# Fitting a nanobody to a helical protein surface

A site built from helices poses a problem of both shape and polarity. Its nonpolar side chains can be shielded from water only by a partner that fits their contours, while nearby charged groups need either solvent or a polar partner. The target here, a B12-binding domain-containing protein from Desulfosporinus, presented such a site to a nanobody (VHH).

Target sequence, possibly one domain of the protein: MSNYYEEISQNVITGQLDRVTQLTQQAIDAGNDPVEIINQGLILGMSVVGARFKSGQMFVPEVLMSARSMTAGMDMVKPLILSEDIPS

Starting nanobody: QVQLVESGGGLVQAEGSLRLSCLVSGDVGIILLIGWYRQAPGKQREFVARILIFDLIDYADSVRGRFTISKDNSKKTLYLQMGSLQPEDTAVYYCRLESKGDYWGQGTQVTVSS

Predicted complex (target, then binder):
């Protein structure tokens, strides 16, 4: 059983925008820490993309799809951090 | 509103250099790419160089090794350092930014004489 963070990260890597937003909302609804959703899911996925681009394993169209997916998830989570702490 | 203003174009002799600037104003949000495109007379607009998110850099093969793209976030300015210029580099150069929208500048003319 994968956790939300692993699934978010994998779908950022593969550029699956709709899946990233679905999984991000599910993680929010399940009470996961917004900072962890960002760092362990969204950013981590994009760091893998960056490394693959530099090594020639991913190309610009794929990198852009991943970046758009991460940005969509980021837009959902950032307001939660600015408003209040999330109970743990 | 987002605006892109190019500058630094002009007339230069072959083998010469120019530095283009693109000043970004307005609330752009997260920038997915920012870069340079060009259009020579009678030709389609073509990609030149771009900086992607996380500072990943991509060049067209025709300019690799001769042109250098860079940015200064504190000045909100994108640069293109063009070296070893050839008459084939003559074009209008456009700044492009993709974020929440897709934005283009008005362009700056670069003319390389023999």
């Amino acid at each position: 059983m994968s956790n939300y963070y692993e699934e978010i990260s994998q779908n950022v890597i593969t550029g699956q925008l709709d899946r990233v937003t679905q999984l991000t909302q599910q993680a929010i609804d399940a009470g996961n820490d917004p900072v962890e959703i960002i760092n362990q899911g969204l950013i981590l996925g994009m760091s893998v993309v960056g490394a693959r681009f530099k090594s020639g394993q991913m190309f610009v169209p794929e990198v852009l799809m991943s970046a758009r997916s991460m940005t969509a998830g980021m837009d959902m989570v950032k307001p939660l951090i600015l408003s209040e702490d999330i109970p743990s | 509103q987002v605006q892109l203003v190019e500058s630094g174009g002009g007339l230069v002799q072959a083998e010469g250099s120019l530095r283009l600037s693109c000043l970004v104003s307005g609330d752009v949000g997260i920038i997915l790419l920012i870069g340079w495109y060009r259009q020579a007379p009678g030709k389609q607009r073509e990609f030149v160089a771009r900086i992607l998110i996380f500072d990943l850099i991509d060049y067209a093969d025709s300019v690799r090794g001769r042109f250098t793209i860079s940015k200064d976030n504190s000045k909100k300015t994108l640069y293109l350092q063009m070296g070893s210029l050839q008459p084939e580099d003559t074009a209008v150069y456009y700044c492009r930014l993709e974020s929440k929208g897709d934005y283009w500048g008005q362009g700056t003319q670069v003319t390389v004489s023999s």

Every structure was modelled, and every statement about binding is a prediction drawn from a modelled interface rather than a measurement. Residues are numbered sequentially along each chain, not by an antibody scheme. Each variant was made from, and compared with, the best design so far. CDR1, CDR2 and CDR3 are the nanobody's three binding loops.

## 1. L52D/F54Y/L56S/D58Q

Four substitutions made CDR2 more polar overall. In the starting design, binder L52 lay against target F53 and V60, binder F54 against M46 and M70, binder L56 against G50, F53 and K54, and binder D58 against V60.

Predicted affinity was far lower, and the variant could not be placed reliably on the target. Exchanging two leucines for aspartate and serine probably spoiled nonpolar packing, although no single substitution could be blamed.

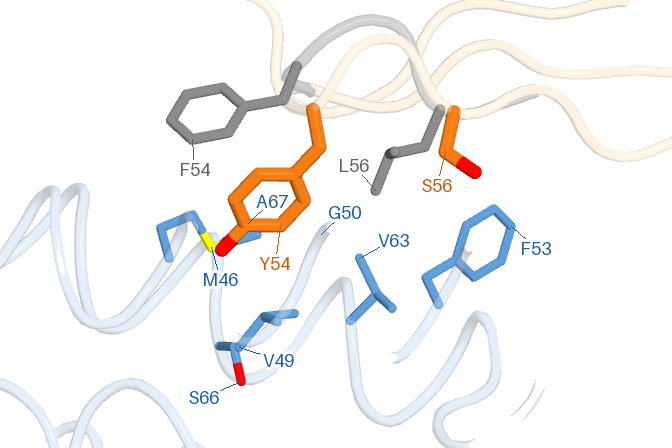
F54Y and L56S are laid onto the earlier pose near target M46, G50 and F53, with old side chains gray, new ones orange and target residues blue. Throughout, dashed lines are the polar contacts of just the one model drawn; the description keeps to bonds found in a majority of the models.

## 2. L52G

This substitution removed the CDR2 side chain that touched target F53 and V60.

The calculation strongly disfavored it and gave no dependable binding geometry. Glycine both removes packing surface and loosens the backbone, and either effect could explain the loss.

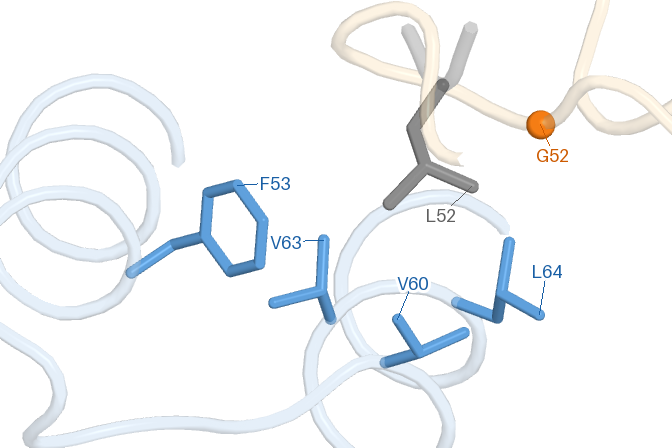
Binder L52G is shown beside target F53, V60, V63 and L64.

## 3. I30V/L33F/F54S

In CDR1, I30 contacted target T71 and L33 contacted target L64. Both were changed along with binder F54, which rested on target M46 and M70.

The variant came out far behind in the prediction, with its contacts unresolved. Serine may have left the methionines uncovered, or the larger ring at position 33 may have crowded the interface.

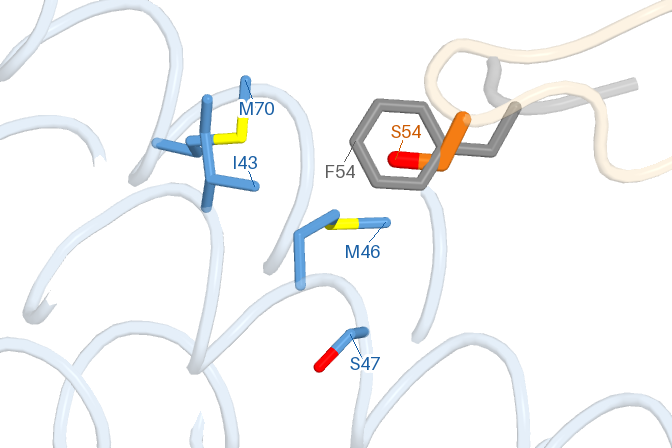
Binder F54S is shown with target I43, M46, S47 and M70.

## 4. L33P

Proline replaced the CDR1 leucine that met target L64.

The change was predicted to be highly deleterious, and no convincing complex emerged. Proline is nonpolar, but it lacks leucine's reach and restricts the backbone, so it may have distorted the loop.

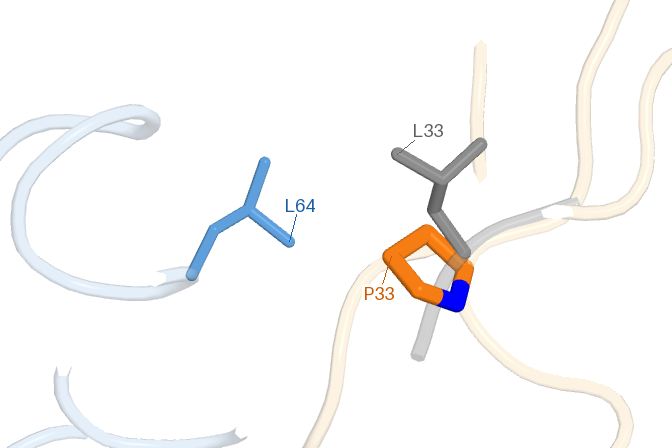
Binder L33P is overlaid on the earlier pose next to target L64.

## 5. L56A

Binder L56, which spanned target G50, F53 and K54, was trimmed to a methyl side chain.

This was expected to reduce affinity greatly, and the binder's placement became uncertain. A glycine in a helix, such as target G50, leaves a hollow that a partner can fill. Alanine was probably too short to cover both that hollow and the neighboring aromatic ring.

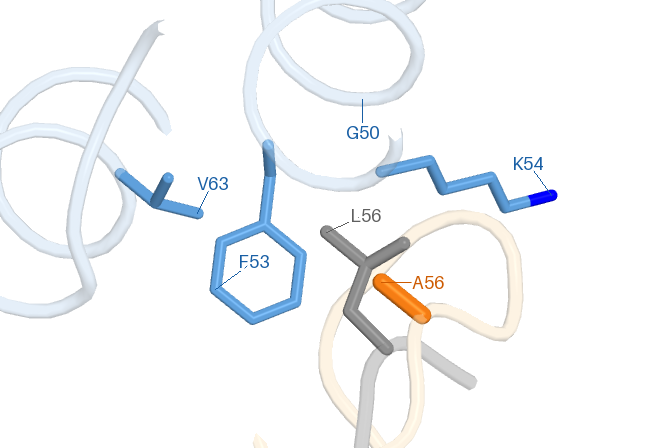
Binder L56A is shown near target G50, F53, K54 and V63.

## 6. L33I

Binder L33, the partner of target L64, was exchanged for its isomer.

Predicted affinity was much lower, with no trustworthy pose to inspect. The two residues have the same size and similar hydrophobicity, which points to shape as the cause. Isoleucine branches at the beta carbon, next to the backbone, where there may have been little room.

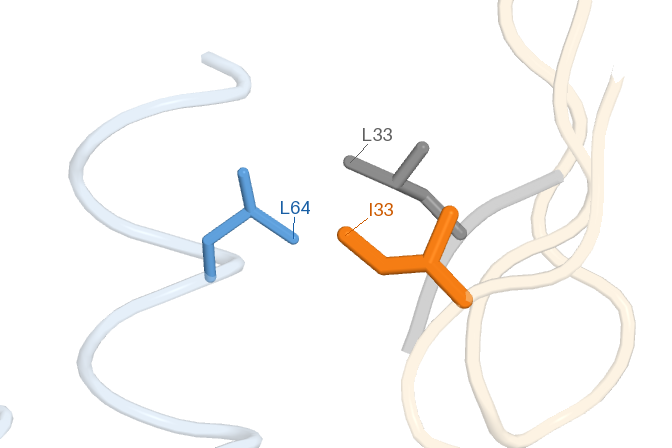
Binder L33I is shown opposite target L64.

## 7. I30E/F54G/L56F/I57F

These substitutions altered binder I30 at target T71, binder F54 at M46 and M70, and binder L56 at G50, F53 and K54. Binder I57 had only grazed target F53.

The combination was heavily disfavored by the calculation, and its interface could not be defined. Losing the whole side chain at position 54 was one plausible cause, but the added charge and rings could also have contributed.

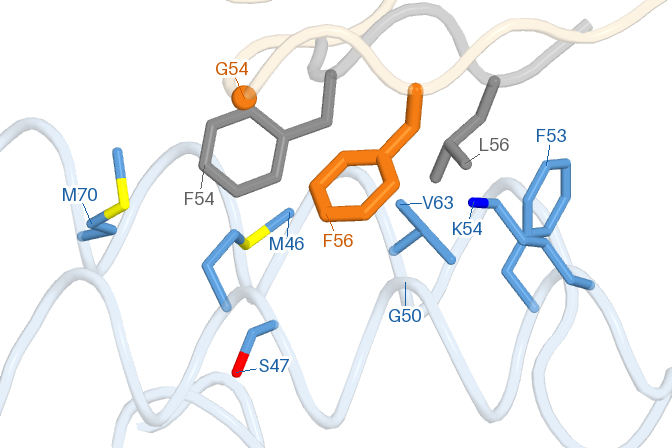
Binder L56F and F54G are shown among target M46, G50, F53, K54 and M70.

## 8. R50F/I53S/L56Y

Within CDR2, R50 leaned on target V60, I53 lightly brushed target M46, A67 and M70, and L56 covered target G50, F53 and K54.

Replacing all three was expected to reduce affinity sharply. No reliable arrangement was found, so crowding by the two new aromatic rings remained only a possible explanation.

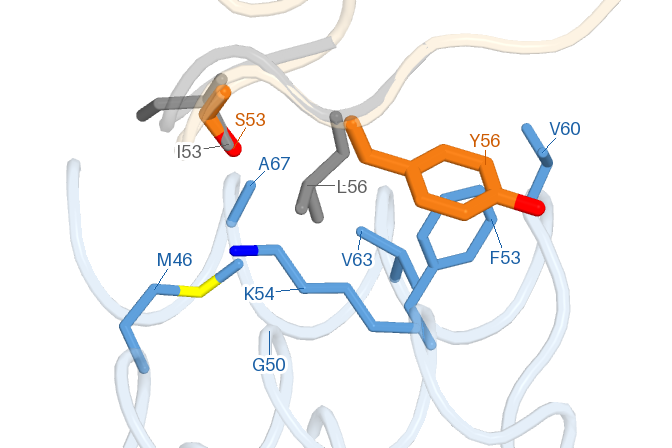
Binder L56Y and I53S are superimposed on the earlier pose near target M46, G50, F53 and A67.

## 9. L32Y/L33D/L52H/F54W

Binder L32 had contacted target A67 and R68, and L33 had contacted L64. In CDR2, L52 had met target F53 and V60, and F54 had met M46 and M70.

The variant fell far behind in the prediction and had no well-defined pose. Aspartate and histidine are costly to bury against nonpolar groups, which may have mattered, as may the extra bulk of tyrosine and tryptophan.

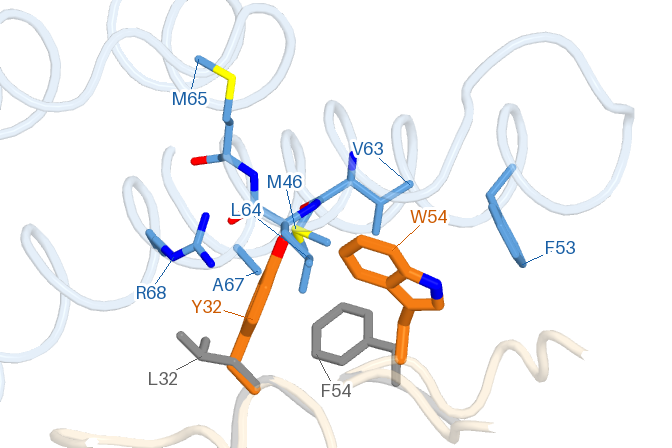
Binder F54W and L32Y are laid onto the earlier pose with target M46, L64, A67 and R68.

## 10. I30N/L32M/I53A

Asparagine replaced binder I30 at target T71, and methionine replaced binder L32 at A67 and R68. Binder I53, in marginal contact with target M46, A67 and M70, became alanine.

Predicted affinity was higher, and this variant became the best design so far. N30 now touched target S88, M32 reached M70 and M74, and A53 settled against M46. Unchanged binder residues also switched partners: L33 left target L64 for A67 and R68, L52 left V60 for V63, and R50 lost V60.

These shifts suggested that the nanobody had reseated on the helices. A smaller residue at 53 and a flexible one at 32 may have permitted this, but their effects were not isolated.

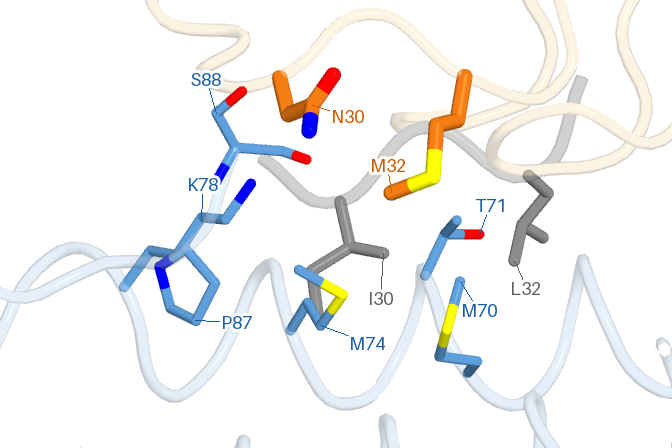
L32M and I30N are shown near target M70, T71, M74 and S88, with the old binder laid onto the new pose.

## 11. L33G

Binder L33, now lying against target A67, R68 and T71, was changed to glycine.

The substitution was predicted to be severely deleterious and left the docking uncertain. Leucine had bridged neighboring turns of a target helix, and glycine probably supplied neither that packing nor the same support for the loop.

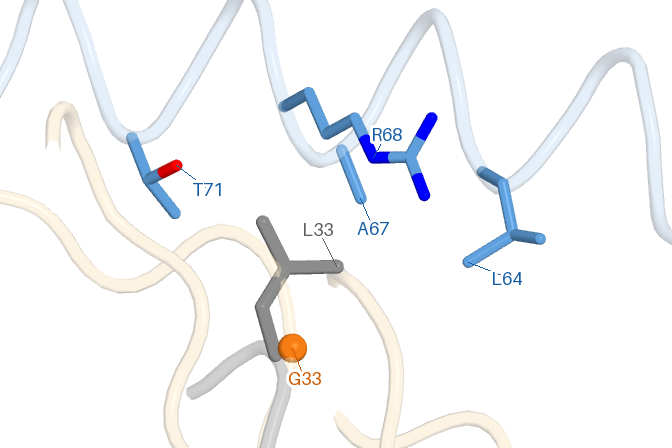
Binder L33G is overlaid on the earlier pose beside target L64, A67, R68 and T71.

## 12. G29M/N30S/F54L/E98N

This variant involved all three loops. Binder G29 skimmed target K78, N30 touched S88, and F54 covered I43, M46 and M70. In CDR3, E98 formed a salt bridge with target R68.

The calculation disfavored it by a wide margin, without settling on a pose. Neutral asparagine cannot preserve an ion pair, making E98N a reasonable suspect, although the other substitutions could not be cleared.

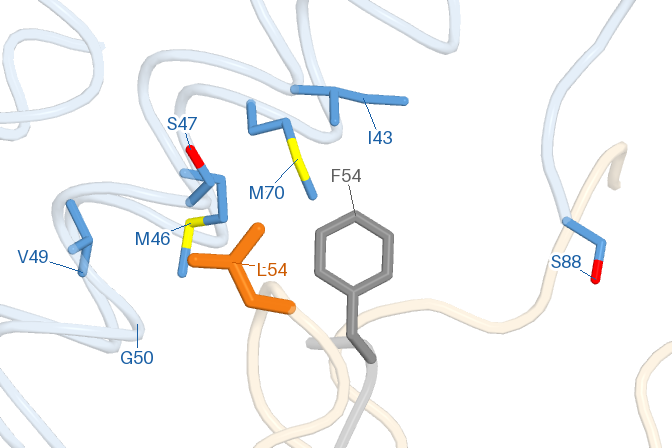
Binder F54L is placed on the earlier pose near target I43, M46 and M70.

## 13. L33I

Isoleucine was introduced at binder position 33 again, this time where leucine faced target A67, R68 and T71.

Predicted affinity was far lower, and no contacts could be assigned with confidence. The same result in two settings suggested that beta branching here disturbed the nanobody's own loop or its close approach to the helix.

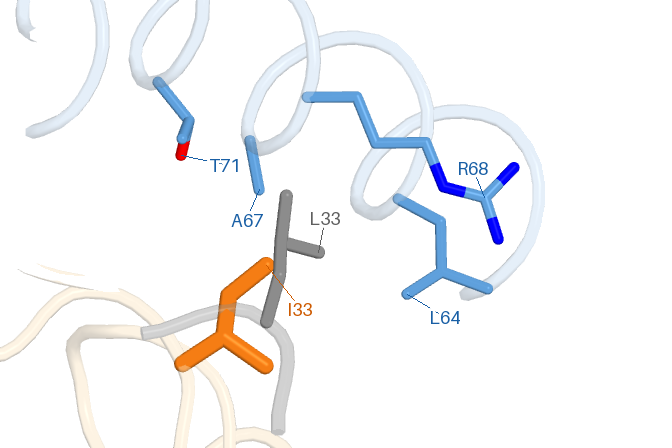
Binder L33I is shown with target L64, A67, R68 and T71.

## 14. L52I

The same isomer exchange was made in CDR2, where L52 rested on target V63 and L64.

It was expected to enhance affinity and was carried forward. I52 kept both partners, while binder L56 lost its contact with target K54. The contacts alone did not explain the gain, though isoleucine may have fitted more snugly or steadied the backbone. A conservative substitution could evidently have opposite effects at different positions.

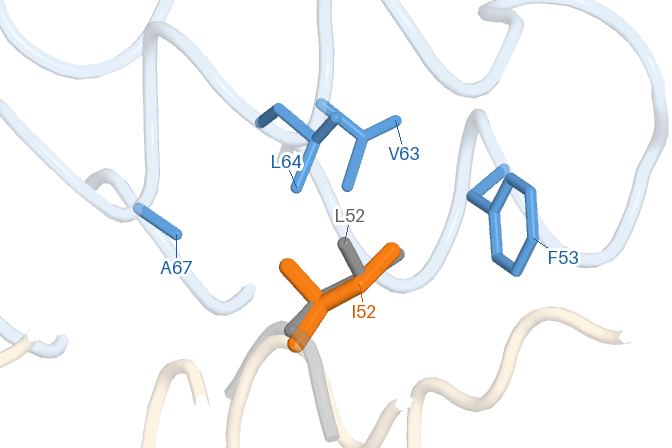
Binder L52I is shown against target F53, V63, L64 and A67.

## 15. N30D/I52L/F54V

Binder N30, by now just brushing target K78, became aspartate. I52, on target V63 and L64, reverted to leucine, and F54, on target I43, M46 and M70, became valine.

The variant came out far behind in the prediction and lacked a credible pose. It undid the preceding gain, and valine was perhaps too short to reach the methionines. Any attraction between the aspartate and target K78 was apparently insufficient to compensate.

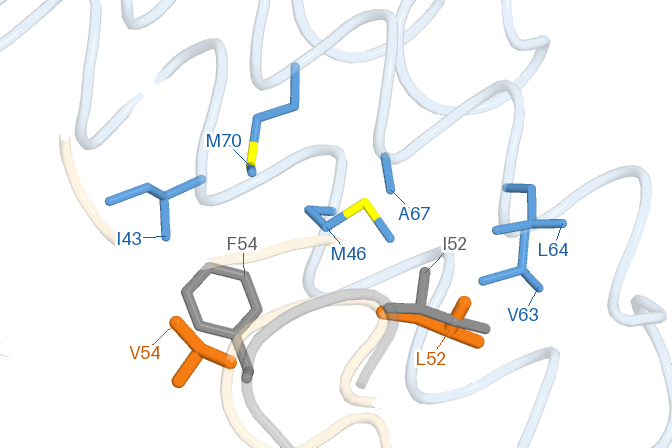
Binder I52L and F54V are shown with target I43, M46, V63, L64 and M70.

## 16. F54M/L56I/I57E/D102E

Binder F54 lay on target I43, M46 and M70, and L56 on target G50 and F53. Binder I57 scarcely reached target F53, and D102 in CDR3 had no consistent target partner.

The calculation favored this combination, which became the best design so far. M54 retained target M46 and M70, while I56 kept G50 and F53 and added V49 and V63. E57 stayed peripheral, and E102 made no steady contact. In CDR1, N30 gained packing against target M74 and a hydrogen bond to D75, M32 moved from M70 and M74 to A67, and L33 lost A67.

Broader nonpolar packing at 56 and the new hydrogen bond were plausible contributors, but the credit belonged to the four substitutions together.

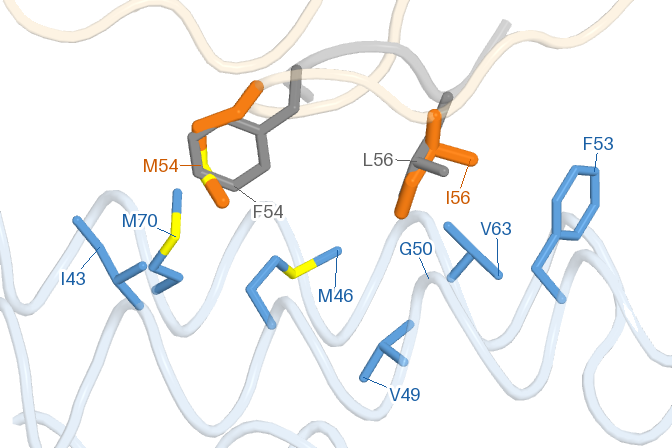
Binder L56I and F54M are shown among target M46, V49, G50, F53, V63 and M70.

## 17. A53L

Binder A53, which sat against target M46, was enlarged to leucine.

Predicted affinity was lower, so alanine was retained. L53 touched target M46 and A67, binder M32 gained T71, and binder D58 gained V60. However, M54 lost target M70 and I56 lost target G50. The larger side chain probably displaced its neighbors, illustrating that new contacts can cost more than they provide.

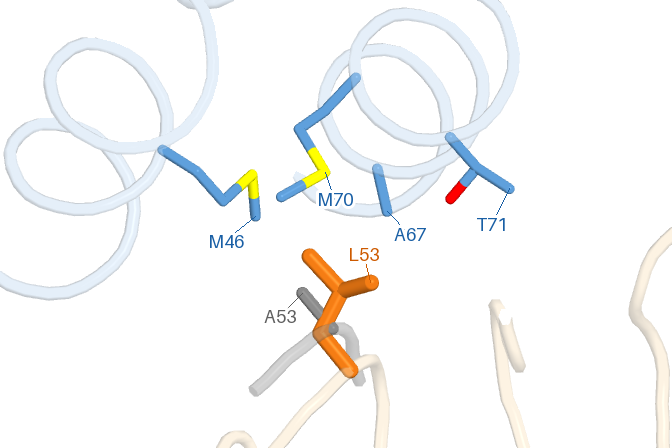
Binder A53L is shown beside target M46, A67, M70 and T71.

## The resulting design and the demands of the site

Variant 16 was the best overall, with predicted affinity far higher than at the start and a confidently modelled interface. It carried I30N/L32M/L52I/I53A/F54M/L56I/I57E/D102E.

Final nanobody: QVQLVESGGGLVQAEGSLRLSCLVSGDVGNIMLIGWYRQAPGKQREFVARIIAMDIEDYADSVRGRFTISKDNSKKTLYLQMGSLQPEDTAVYYCRLESKGEYWGQGTQVTVSS

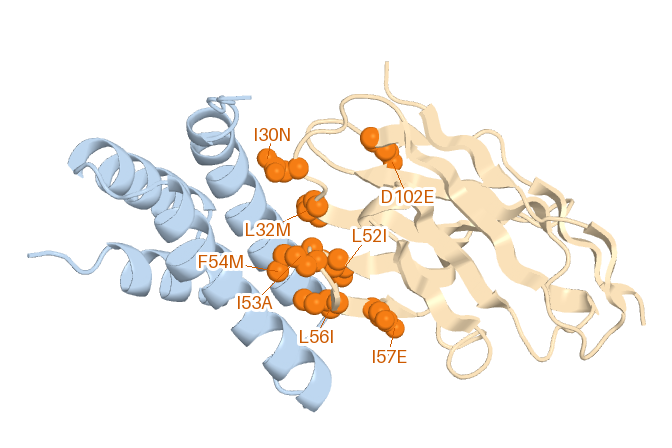
The final complex is shown with the target pale blue, the binder pale orange and the side chains that differ from the start as orange spheres.

The predictions favored a closely fitted nonpolar core in CDR2: I52 on target V63 and L64, M54 on M46 and M70, and I56 across V49, G50, F53 and V63. Single substitutions supported a substantial side chain at 52 and 56, with isoleucine preferred to leucine at 52. At binder position 53, facing target M46, small alanine was preferred to leucine. M54 and I56 were favored only as part of a combination.

Around this core, the favored model placed binder M32 on target A67 and R68 and matched charged target groups with polar partners. N30 lay on target M74 and hydrogen-bonded to D75 and K78, while E98 kept its salt bridge to R68. None of these three positions was varied alone. Position 33 favored leucine over proline, glycine and isoleucine, even though it was not among the main final contacts.

The predictions argued most directly against replacing L33, truncating positions 52 or 56, and enlarging A53. Less directly, they discouraged polar or very small residues at 54 and loss of the negative charge at 98.